Designing a nanobody against archaeal Alba

The target is the DNA/RNA-binding protein Alba, from Archaea: MAEESQVMIGKKPVMNYVVACLTAFNSGAKRVVVKARGRSISRAVDVVELLRRAFLKDLNIEKIEIGTQEMSSPDRPKTNVSTIEISLTKKE

The starting nanobody, numbered sequentially along its chain: EVKLVESGGGLVQPGGSLRLSCAASGSISSIVEIGWYRQTPGKQRDLVADITFLGIIHYGDSVKGRFTISRDNTKNTVYLQMNSLKPEDTAVYYCYGFSKYLRDYWGQGTQVTVSS

Predicted structure:
């Protein structure tokens, strides 16, 4: 049984990610890590705030980590993208 | 914009019942949670009950077992059935809505008074 589950925030509706986090906790995850890059960072915060305020009122924000990721592709120059990782647990 | 209008408050004897209604209008498809808070003079608003669009319900500890929240999606209305009322339940009851855009909406409140 996984102690930690990860949810990568992309372009889908914010509520899809809220449900993904709920499903992970309901399946037994002890920690859910919400991850996002660049423009998805604000959406990650939205997901966590919706979870905390409406769906899981006993949610604990254990840790917030920010960083930079270097990205490159064959057709584009190297770029740096901001990152966030928000670690979530339930209060006991 | 979302507009919340409460009704059903009033004076009731201890042990009695009341049913509060909250009619929601406007851009209500954005609402992910709707429910009830109450406030007595000099105190902060306390959660009474709420229901999410996923059907998850939360009750305040002091009302659990006595109050029931329900929703009629055909009327965009949320109800609070209050049974076994006590003088301690006397308060202004506010309808509360919370949107997927992280916005709070409050009604104007309705007075509930429980006294003999």

Every structure here is modeled, and every verdict on binding is a prediction drawn from those models, not a measurement.

The first mutant is Leu102→Glu + Asp104→Trp, in the nanobody's CDR3 loop. Leu102 rests against Alba's Asp46, Glu49 and Leu50, while Asp104 forms a salt bridge with Alba's Arg53. The pair is predicted to be very harmful, and no reliable binding pose emerges. Placing a negative charge beside two acids while removing a salt bridge is a plausible cause.

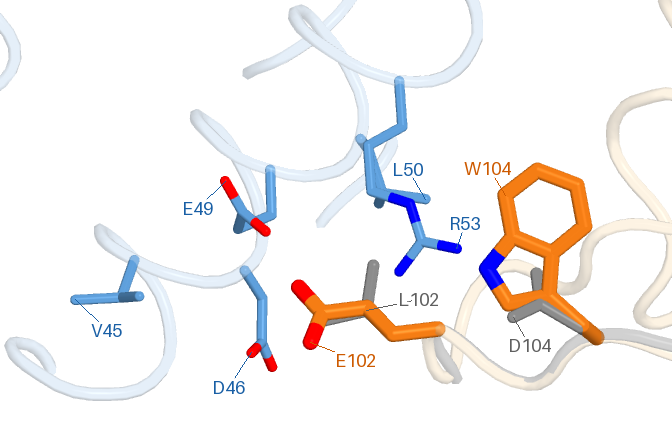
Leu102→Glu + Asp104→Trp overlaid on the earlier pose, with old side chains gray, new ones orange, and Alba's residues, including Asp46, Glu49 and Arg53, blue. Throughout, dashed lines are the polar contacts of just the one model drawn; the text counts only contacts that most of the models share.

Asp50→Tyr + Tyr96→Glu replaces a CDR2 acid paired with Alba's Lys57 and a CDR3 ring that grazes Alba's Arg53. This too is predicted to be very harmful. The nanobody's placement becomes uncertain, perhaps partly because tyrosine cannot supply the charge that complements the lysine.

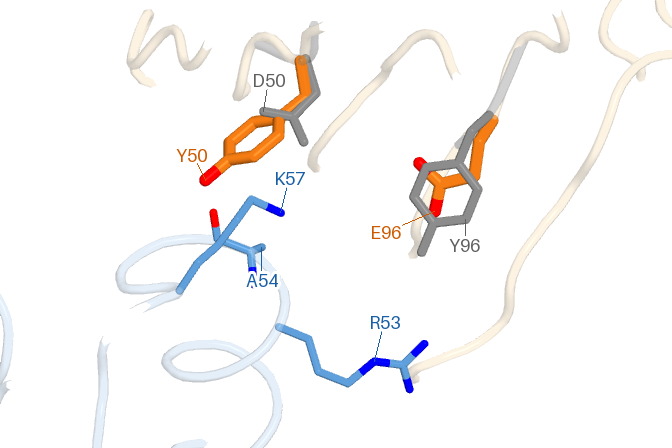
Asp50→Tyr + Tyr96→Glu overlaid on the earlier pose, near Alba's Arg53, Ala54 and Lys57.

In Ile56→Leu + Lys100→Ala, the CDR2 isoleucine lies against Alba's Phe55, and the CDR3 lysine just reaches Alba's Leu50. The combination is predicted to be harmful. With no dependable model of the complex, the cost cannot be traced to either mutation.

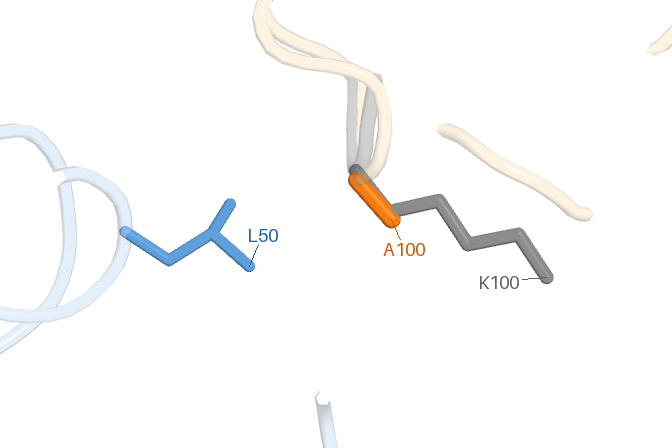
Lys100→Ala beside Alba's Leu50.

Thr52→Lys + Ile56→Met changes two CDR2 residues that both lean on Alba's Phe55. It is predicted to be strongly harmful and leaves the pose unresolved. A long, charged lysine may fit poorly where a small threonine meets an aromatic ring, though the methionine could contribute.

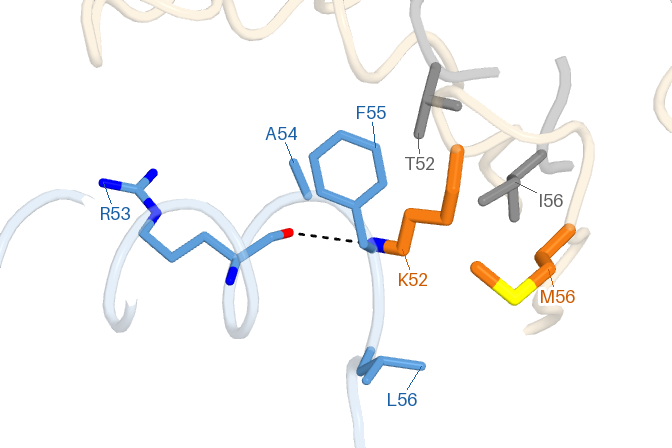
Thr52→Lys + Ile56→Met around Alba's Ala54 and Phe55.

Lys100→Met alters only the lysine that brushes Alba's Leu50. This mutation is predicted to be helpful, and the mutant becomes the working design. Methionine makes light contact with Alba's Val14, Met15 and Leu50, a greasy patch that probably suits an uncharged chain better.

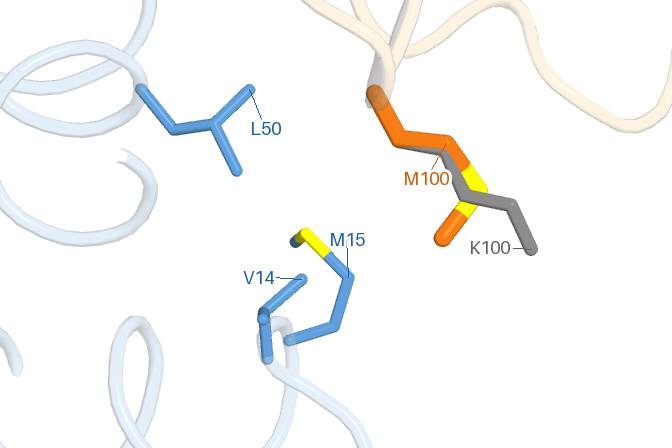
Lys100→Met with Alba's Val14, Met15 and Leu50.

Next comes Glu33→Leu + Phe98→Leu. In CDR1, Glu33 touches Alba's Ala54 and forms a salt bridge with its Lys57; in CDR3, Phe98 covers Alba's Leu50, Arg53 and Ala54. Together the mutations are predicted to be very helpful, and both enter the working design. Leu33 keeps Alba's Ala54 and Leu98 keeps its Arg53. Elsewhere, the nanobody's Leu47 now meets Alba's Lys57, and Tyr96 gains a hydrogen bond to Alba's Arg53. The leucines may let their neighbors settle more favorably, outweighing the lost salt bridge.

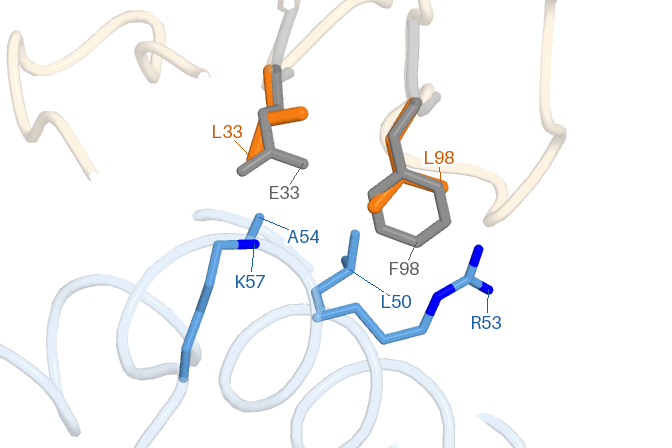
Glu33→Leu + Phe98→Leu facing Alba's Leu50, Arg53, Ala54 and Lys57.

Thr52→Leu + Phe53→Leu returns to CDR2, where both old residues contact Alba's Phe55 and Phe53 also reaches its Met15. The change is predicted to be very harmful, with no trustworthy pose. Since this is another costly mutant that enlarges Thr52, space there may be tight.

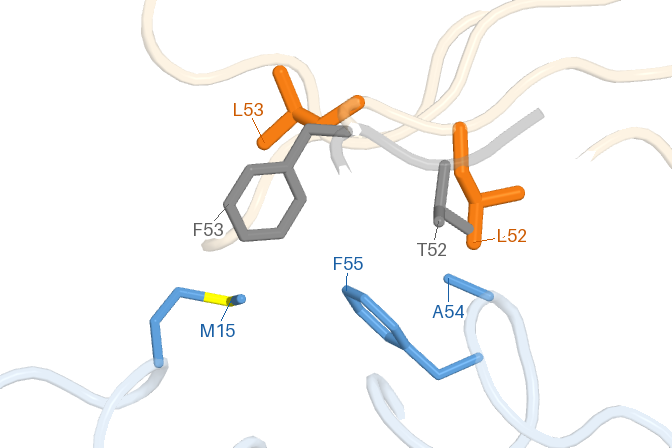
Thr52→Leu + Phe53→Leu near Alba's Met15, Ala54 and Phe55.

Leu98→Tyr + Asp104→Phe replaces two partners of Alba's Arg53, one a packing contact and the other a salt bridge. It is predicted to be harmful. Both rings lie against the arginine, and Tyr98 also reaches Alba's Leu50 and Ala54. However, the salt bridge, the hydrogen bond from the nanobody's Tyr96 and Leu102's contact with Alba's Leu50 disappear. Aromatic packing seems a poor exchange for these.

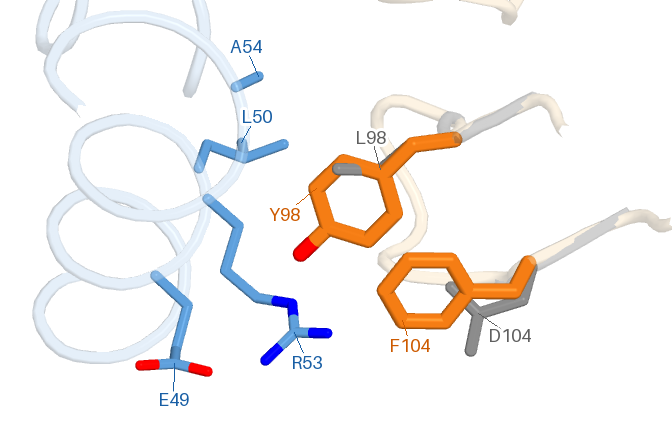
Leu98→Tyr + Asp104→Phe beside Alba's Leu50, Arg53 and Ala54.

Leu54→Tyr swaps a CDR2 leucine that sits on Alba's Phe55, and is predicted to be harmful. The tyrosine contacts Alba's Val19 instead, and the nanobody's Phe53 also loses that phenylalanine. The larger ring probably disturbs the loop's fit around it.

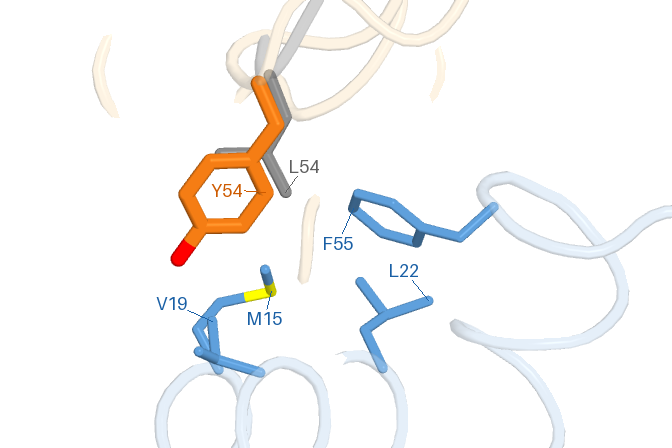
Leu54→Tyr among Alba's Met15, Val19, Leu22 and Phe55.

Phe53→Leu + Leu98→Gln changes a ring spanning Alba's Met15 and Phe55 and a leucine against its Arg53. This mutant is predicted to be harmful. Leu53 only skims the methionine, which the nanobody's Val32 no longer presses against. Gln98 lies along the arginine and hydrogen-bonds to it, but Tyr96 loses its own bond. One hydrogen bond apparently just replaces another while hydrophobic packing thins.

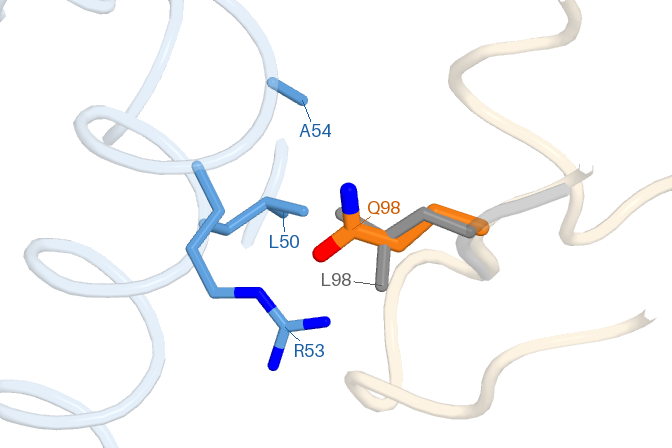
Leu98→Gln with Alba's Leu50, Arg53 and Ala54.

Leu102→Arg puts a positive charge where leucine meets Alba's Asp46, Glu49 and Leu50. The mutation is predicted to be harmful, even though arginine forms a salt bridge with Alba's Asp46 and stays against its Leu50. Packing on Alba's Glu49 is lost, as is Val32's contact with Alba's Met15. An exposed salt bridge often yields little, and may not repay the loss of leucine's fit.

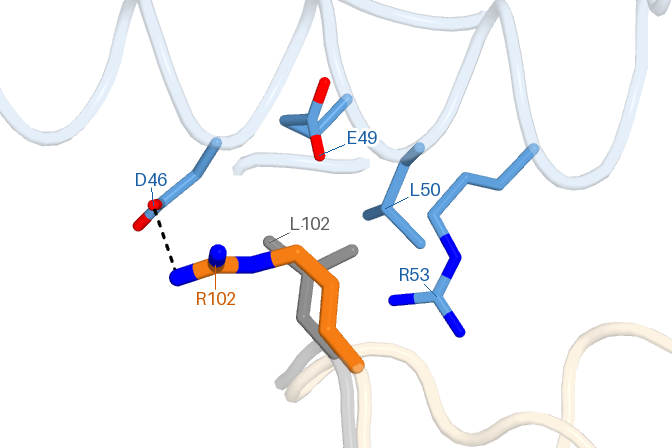
Leu102→Arg opposite Alba's Asp46, Glu49 and Leu50.

Leu54→Tyr + Leu102→Glu replaces one leucine on Alba's Phe55 and another on its Asp46, Glu49 and Leu50. The result is predicted to be very harmful, and no convincing pose remains. It fares worse than Leu54→Tyr alone, suggesting that Alba's acids repel the glutamate.

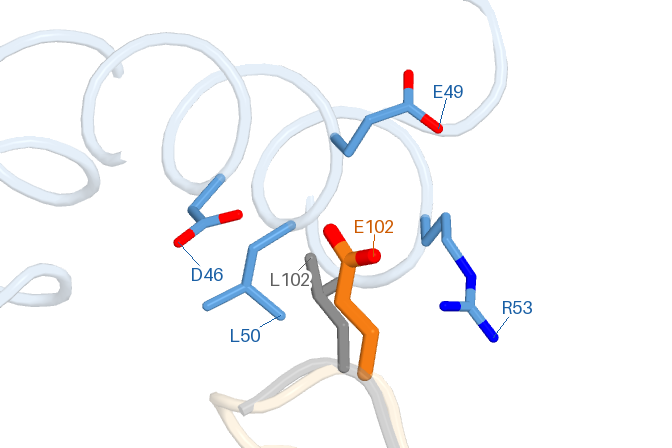
Leu102→Glu near Alba's Asp46, Glu49, Leu50 and Arg53.

Met100→Trp + Leu102→Lys changes that same CDR3 leucine and the methionine lightly touching Alba's Met15 and Leu50. This pairing is predicted to be strongly harmful. Tryptophan settles on Alba's Met15, while lysine pairs with its Asp46 and keeps its Leu50. Contact with Alba's Glu49 goes, and the nanobody's Leu47 leaves Alba's Lys57. Charge again looks a poor substitute for leucine, although the bulky tryptophan may share the blame.

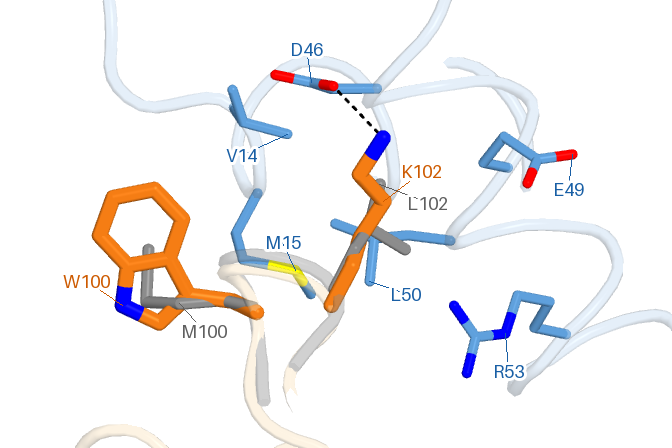
Met100→Trp + Leu102→Lys with Alba's Met15, Asp46, Glu49 and Leu50.

Ile34→Thr + Phe53→Ile combines a CDR1 position that has no consistent target contact with the ring on Alba's Met15 and Phe55. It is predicted to be helpful, so the working design takes both mutations. Thr34 still makes no steady contact, Ile53 retains only the methionine, and the nanobody's Leu47 loses Alba's Lys57. These contacts do not explain the gain, and neither mutation can be credited alone.

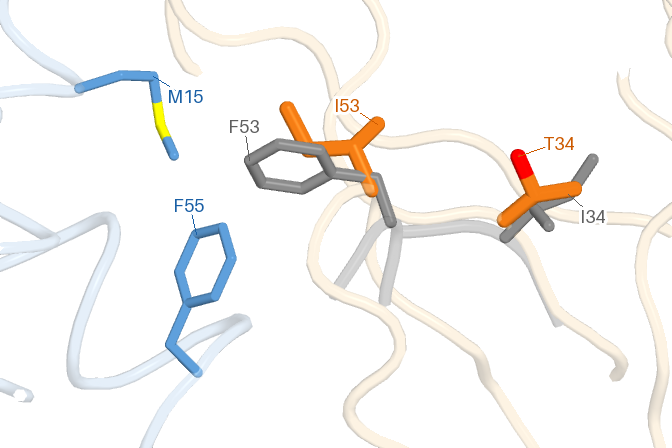
Ile34→Thr + Phe53→Ile, shown with Alba's Met15 and Phe55.

Val32→Lys + Leu54→Arg exchanges CDR1 and CDR2 residues that both rest on Alba's Phe55. The mutant is predicted to be very harmful and cannot be placed reliably. Burying two charges against a hydrophobic surface is probably too costly.

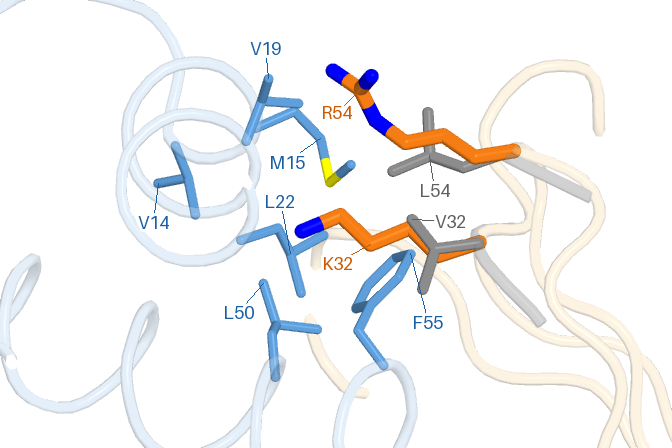
Val32→Lys + Leu54→Arg overlaid on the earlier pose, near Alba's Met15, Val19 and Phe55.

In Leu54→Asn + His58→Asn, the old CDR2 residues contact Alba's Phe55 and Lys57, respectively. The pair is predicted to be harmful. Each asparagine keeps its partner, but the nanobody's Ile53 comes away from Alba's Met15. Small polar side chains may support the loop's packing less well.

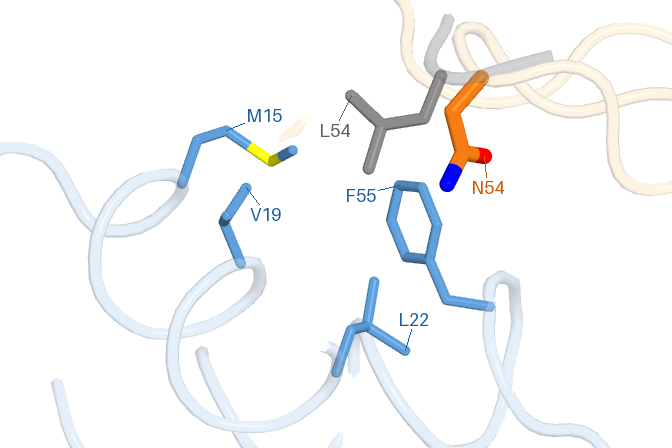
Leu54→Asn among Alba's Met15, Val19, Leu22 and Phe55.

His58→Trp + Tyr96→Glu replaces the histidine against Alba's Lys57 and the tyrosine hydrogen-bonded to its Arg53. This is predicted to be harmful. Tryptophan maintains the lysine contact, but glutamate hardly reaches the arginine. Despite its complementary charge, it may be too short to stand in for tyrosine.

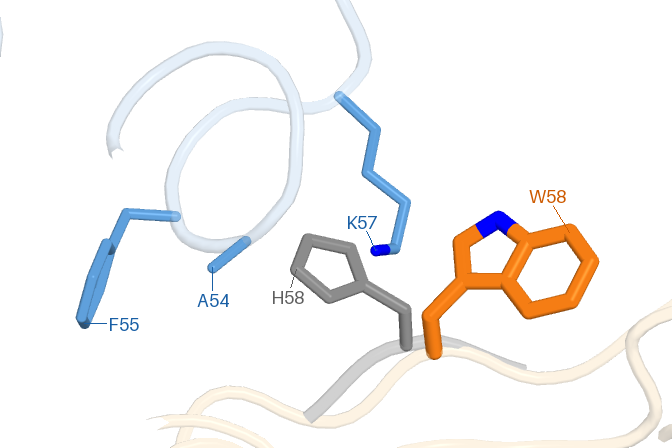
His58→Trp beside Alba's Ala54, Phe55 and Lys57.

The best design overall carries Glu33→Leu + Ile34→Thr + Phe53→Ile + Phe98→Leu + Lys100→Met. Its interface is modeled with confidence and is predicted to be far better than the starting one.

Its sequence: EVKLVESGGGLVQPGGSLRLSCAASGSISSIVLTGWYRQTPGKQRDLVADITILGIIHYGDSVKGRFTISRDNTKNTVYLQMNSLKPEDTAVYYCYGLSMYLRDYWGQGTQVTVSS

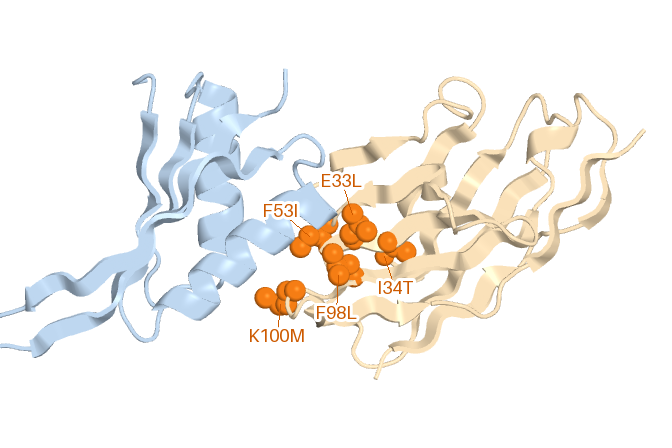
The final complex, with Alba pale blue, the nanobody pale orange and the mutated side chains as orange spheres.

The predictions favor a binder that covers Alba's helical surface with modestly sized, mostly hydrophobic side chains. The nanobody's Val32, Thr52 and Leu54 surround Alba's Phe55, Ile53 meets its Met15, and Leu33 meets its Ala54. Leu102 spans Alba's Asp46, Glu49 and Leu50, and methionine is preferred to lysine at nearby position 100. Alba's two basic residues at this site each take an acid plus packing. Its Arg53 is held by the nanobody's Asp104, Leu98 and a hydrogen bond from Tyr96, and its Lys57 by the nanobody's Asp50 and His58.

The clearest things to avoid in the nanobody are charge at position 102, even when it makes a salt bridge, and tyrosine at 54. Paired mutations also argue, less directly, against enlarging Thr52, placing charges around Alba's Phe55, or giving up the nanobody's Asp50, Tyr96 or Asp104. In these models, a new contact is worth little if it unsettles the packing and polar bonds around it.